Q: What surface of the target, a Burkholderiaceae lysozyme, does the starting minibinder cover?

Target: MGSDPGIDPTDGADPSSDSSGGFDIASIFGGAFGGGGNMQLSDAGLQAIADREGFSATPYWDHKGYSIGYGHLMTLGENYTSVTQDQARALLLQDAAIAVRAVNSSVSVSLTQNQFDALVSFAYNVGVGAFKSSTLVKLLNQGDYADVGAQLARWNQASGAVSAALVARRQSEAQQFYA

Starting binder: GFTIETLRSMIARTERGLAELKAEYQRLTQASDDGDRTTASARHDRIAQLKWFIRNAKRQLTSLRRQLEAAQ

A: Its two helices lie across the target's strand residues W61, Y66 and L73, the neighbouring loops, and a patch around T135 and W155. Every structure and outcome here is computed, with no binding measured.

Q: Binder R13 rests against target W61 and Y66. Is predicted binding diminished in the R13A variant?

A: Yes, greatly. Alanine keeps Y66 but loses W61, and the binder shifts. Covering both rings probably takes a long side chain. The starting design remains the current lead.

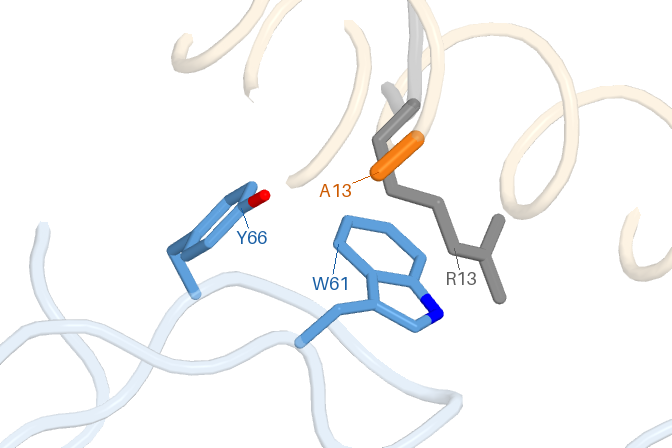
R13A beside target W61 and Y66, with the old side chain gray, the new orange and target residues blue. In every panel, a dashed line is a polar contact in that particular model; the text counts only contacts that most of the models share.

Q: Next come F2R, T14V, E24Q and R55K. The original residues meet target P59 and N79 to T81, W61, G160 and D8, respectively. Do these substitutions favour or disfavour binding?

A: They strongly disfavour predicted binding. The binder moves, and K55 pairs with target D14. R2 bonds to target Y80's backbone but loses phenylalanine's broad packing, one possible cause among four.

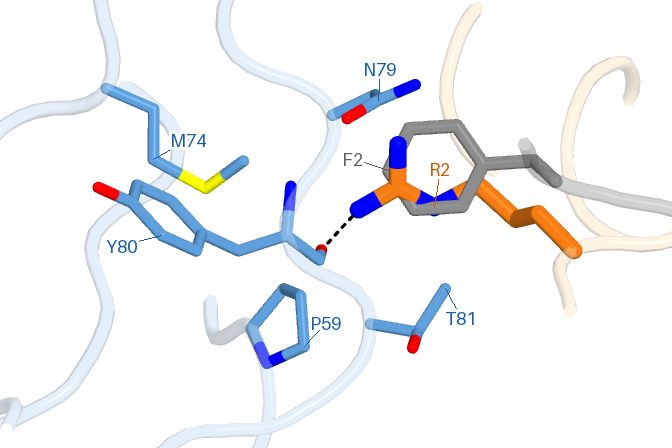
F2R with target P59 and N79 to T81.

Q: Binder R13 and T14 share target W61, while E24 and Q49 hydrogen-bond to the backbone of target G160 and V126. Do R13F, T14I, E24L and Q49I disrupt association?

A: Yes, severely in the prediction, which cannot place the binder reliably. Losing polar groups may matter, but no single substitution can be blamed.

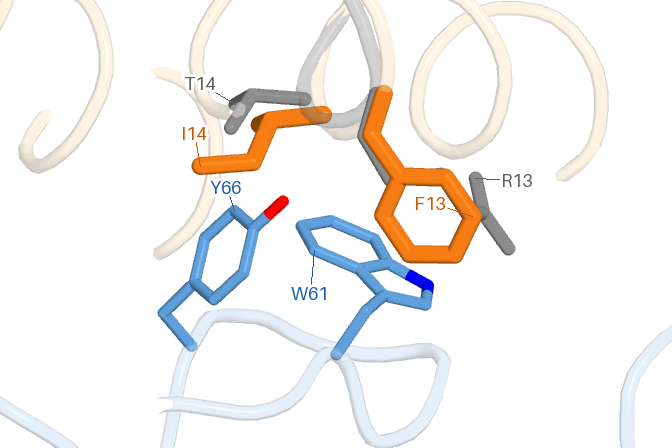
R13F and T14I laid onto the earlier pose, near target W61 and Y66.

Q: Binder Q60 lies against target G65 and Y66 and hydrogen-bonds to the backbone of Y66 and M74. Is binding diminished by Q60L?

A: Yes, predicted binding drops. Leucine keeps the packing but cannot make those bonds, suggesting that the amide matters. The current lead stands.

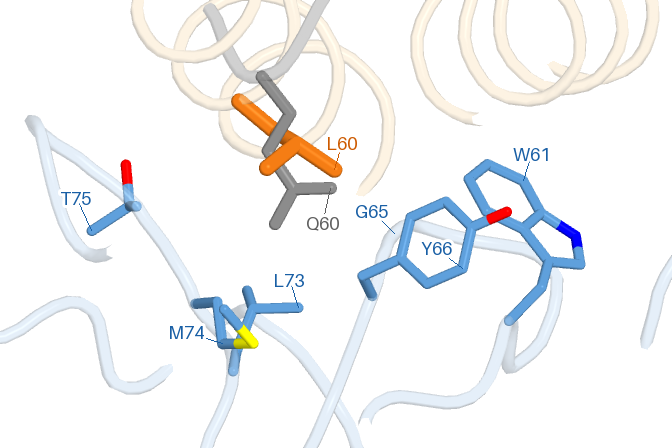
Q60L with target G65, Y66 and M74.

Q: Binder M10 leans on target Y66. Does M10I favour or disfavour binding?

A: It heavily disfavours predicted binding. Isoleucine still touches Y66, so the contacts do not explain this; methionine's flexible, unbranched chain may simply fit better.

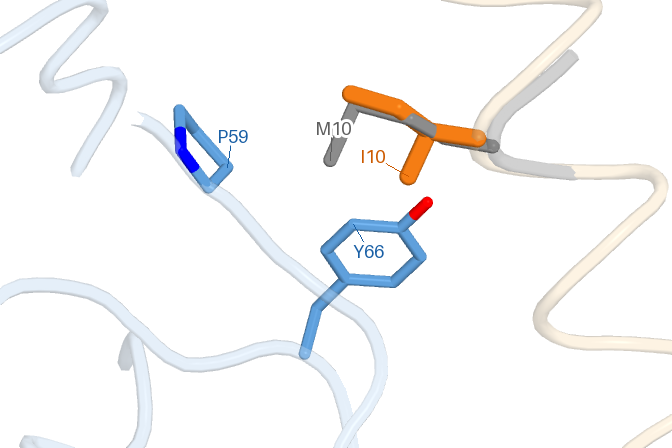
M10I near target P59 and Y66.

Q: Binder L21 only grazes target H63 and K64. Does L21H disrupt association?

A: No, predicted association is promoted, and this becomes the current lead. Histidine hydrogen-bonds to target H63's backbone, and packing appears elsewhere, at target G127, S134 and T135. The benefit may lie in how the whole binder settles.

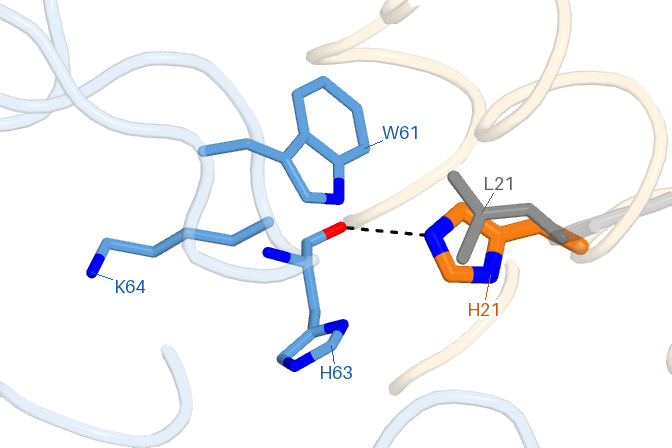
L21H beside target H63 and K64.

Q: Binder M10 and R13 cover target Y66, R13 also covers W61, and S41 touches target T135. Is binding diminished with M10L, R13S and S41Q?

A: Yes, predicted binding falls sharply, and no dependable placement emerges. Changing M10 and shortening R13 each hurt alone, so both are suspects.

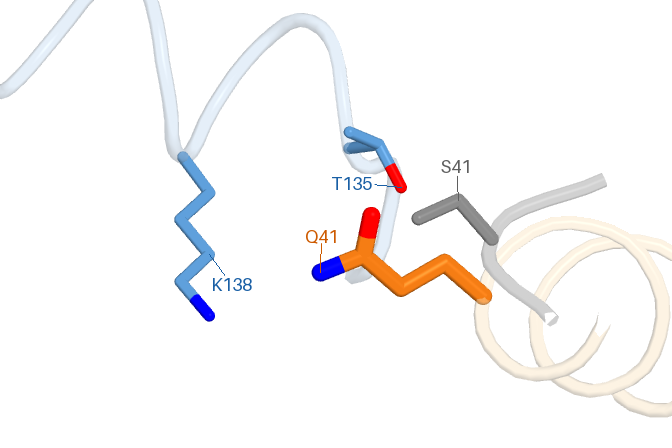
S41Q near target T135 and K138.

Q: Consider F2Y, E24H, D45V and Q67Y. Binder F2 nestles among target loop residues including P59 and M74, D45 hydrogen-bonds to target T135, and E24 and Q67 make only glancing contact. Is binding favoured or disfavoured?

A: Strongly disfavoured, by prediction. The binder repositions: Y67 gains backbone bonds to target G77 and E78, but Y2 loses P59 and M74, and V45 leaves T135. Valine's inability to hydrogen-bond there plausibly contributes.

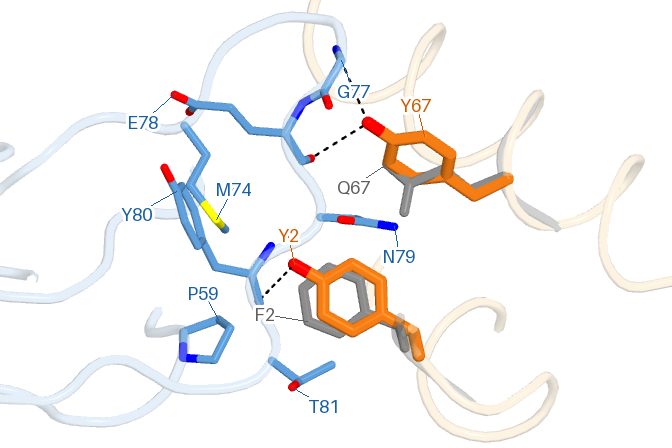
F2Y and Q67Y near target P59, E78 and Y80, with the old binder laid onto the new pose.

Q: Binder Q49 touches target W155, F53 lies along target H63 and K64, and A57 skims K64. Do Q49L, F53Y and A57L disrupt association?

A: No, the model finds it promoted, and all three enter the current lead. L49 spans target V126 and W155, Y53 keeps the same partners, and L57 reaches target W61 and K64. Added hydrophobic packing may help, though the credit cannot be divided.

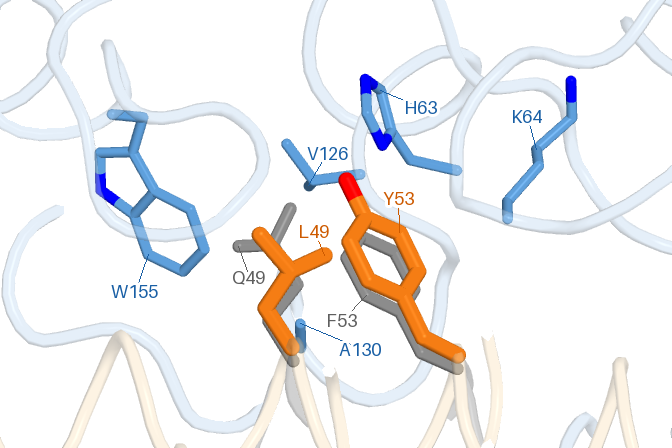
Q49L and F53Y with target H63, K64, V126 and W155.

Q: Binder R13 and L57 both contact target W61, R46 bonds to target Q157's backbone, and Q60 retains its backbone bonds. Is binding diminished with R13M, R46K, L57Y and Q60K?

A: Yes, greatly in the prediction, with the binder's position left uncertain. Losing the Q60 amide, costly once already, is a likely contributor.

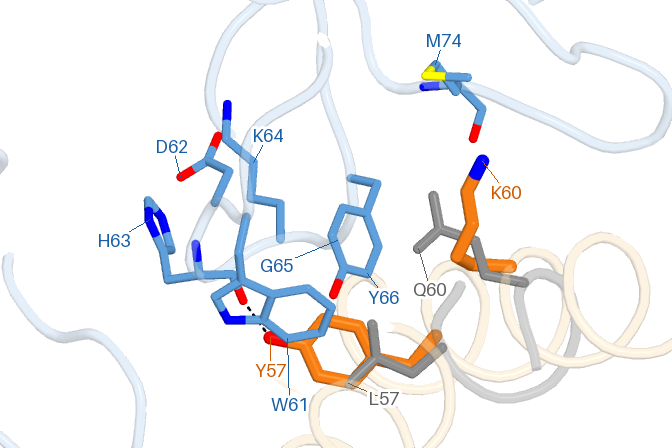
L57Y and Q60K near target W61, Y66 and M74.

Q: Now R13K, S41D, R59I and L64F. Binder R13 covers target W61 and Y66, S41 meets target T135 and R154, R59 touches target P9, and L64 has no lasting partner. Do they favour or disfavour binding?

A: They favour predicted binding, and all join the current lead. K13 and D41 preserve the old contacts, I59 meets target L76, and F64 settles against target Y66 and M74. The new nonpolar contacts may help, though none is isolated. Lysine, long and positive like arginine, appears to suit position 13.

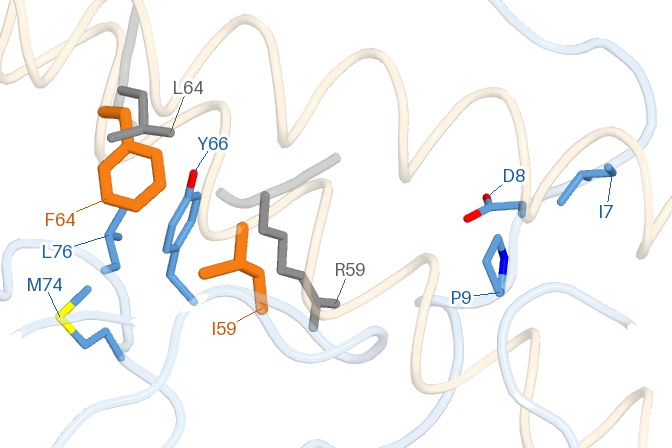
R59I and L64F with target Y66, M74 and L76.

Q: Binder E15 has no regular partner, E20 hydrogen-bonds to target S159, and D45 bonds to target T135 and forms a salt bridge with R154. Do E15D, E20N and D45S disrupt association?

A: Yes, predicted association suffers badly. N20 loses S159, and S45 keeps only a contact with target W155. The shorter, uncharged replacements probably cannot sustain this polar network.

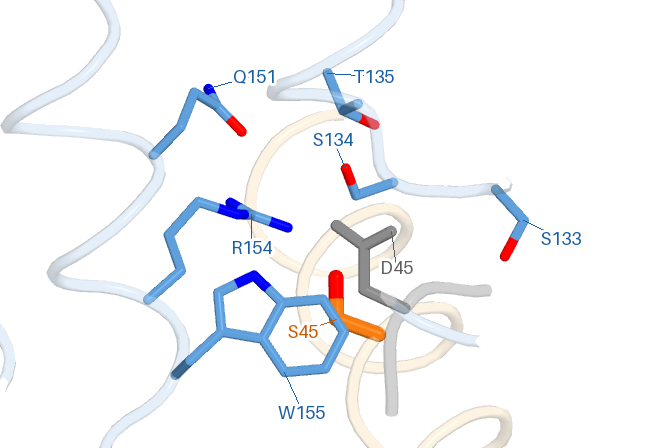
D45S with target T135, R154 and W155.

Q: Binder R16 is free of the target, H21 bonds to target H63's backbone, and I54 brushes target I7. Is binding diminished with R16W, H21S and I54M?

A: No, predicted binding is essentially undiminished, and the current lead stays. W16 just grazes target W61, while S21 and M54 hold no contact. The histidine's bond therefore seems dispensable in this setting.

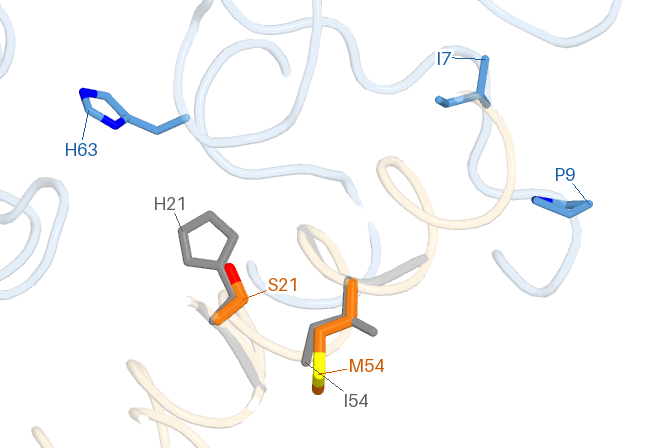
H21S and I54M near target I7 and H63.

Q: Binder K51 lacks a consistent partner, L57 touches target W61, and S63 contacts target L76 and bonds to G77's backbone. Do K51I, L57V and S63V favour or disfavour binding?

A: Neither, in the model, so none is kept. I51 gains target P9 and V57 keeps W61, while V63 loses the bond. Gains and losses may cancel.

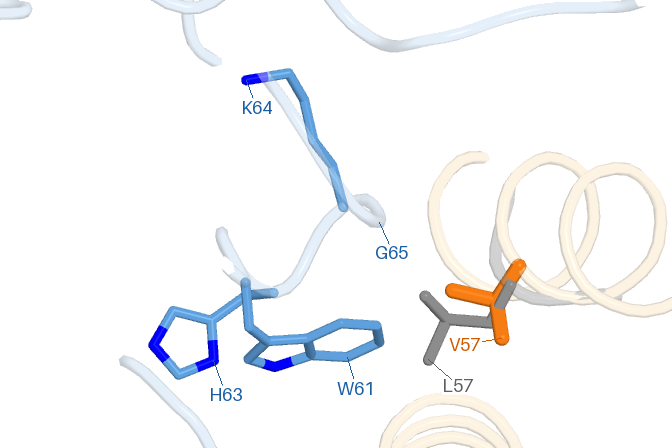
L57V beside target W61.

Q: Binder L18 has no stable contact, H44 bonds to target S133's backbone, and L57 and S63 are as before. Do L18W, H44S, L57Q and S63W disrupt association?

A: No, predicted association is about the same, and the current lead holds. W18 and S44 engage nothing steadily, but Q57 and W63 bond to the backbone of target H63 and E78, respectively. Positions 57 and 63 appear tolerant.

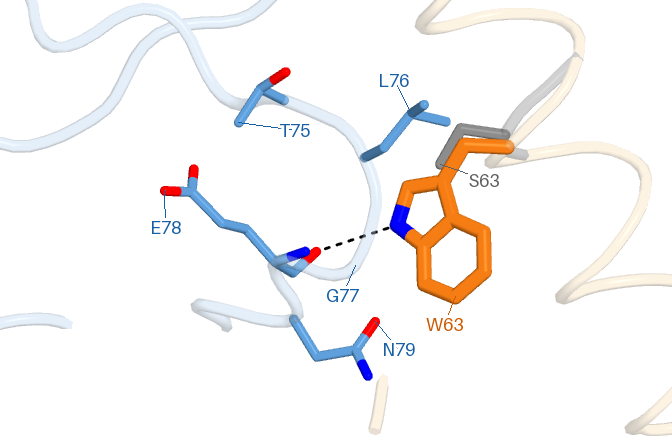
S63W with target L76, G77 and E78.

Q: Binder K22 and K51 have no fixed partners, while W52 lies against target K64 and N125 to G127. Is binding diminished with K22R, K51E and W52T?

A: No, predicted binding hardly changes, and these are not adopted. T52 makes only faint contact, but R22 and binder K58 form salt bridges with target D8. Either these compensate or the tryptophan matters less than its size suggests.

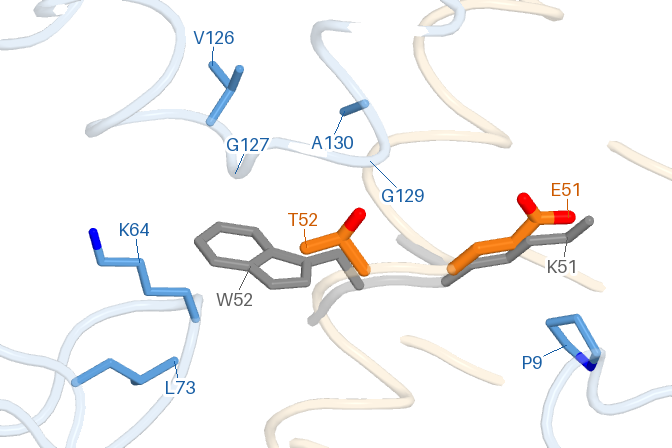
W52T and K51E near target P9, K64, V126 and G127.

Q: Which design is best overall?

A: The current lead, carrying R13K, L21H, S41D, Q49L, F53Y, A57L, R59I and L64F. Its interface is confidently modelled, and its predicted binding is far better than the start's.

Final binder: GFTIETLRSMIAKTERGLAEHKAEYQRLTQASDDGDRTTADARHDRIALLKWYIRNLKIQLTSFRRQLEAAQ

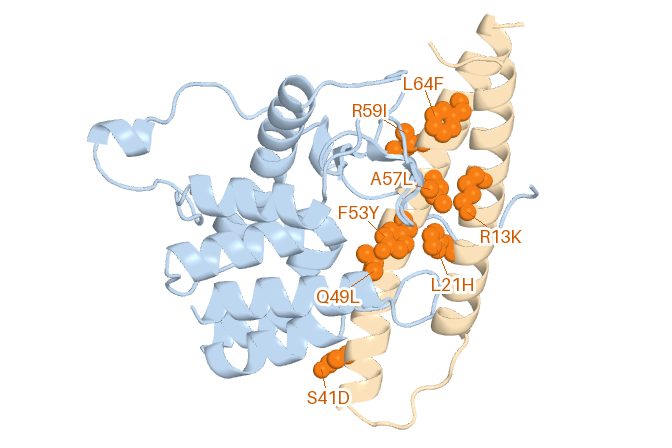
The final complex, with the target pale blue, the binder pale orange and substituted side chains as orange spheres.

Q: What does this target want from a binder?

A: The predictions favour covering target W61 and Y66 with methionine at binder position 10 and a long, positive side chain at 13, with glutamine at 60 bonding to the nearby backbone. Single substitutions support these choices, along with histidine over leucine at 21, although serine later passes there.

Grouped substitutions give weaker support to phenylalanine at binder position 2, glutamate at 20 for target S159, and aspartate at 45 for target T135 and R154. They also favour nonpolar side chains at 49, 59 and 64, against target W155, L76 and Y66, respectively. Binder positions 52, 57 and 63 look more forgiving.

The predictions argue against branching at 10, truncating 13, or removing the hydrogen-bonding groups at 45 and 60. New contacts elsewhere do not reliably repay such losses.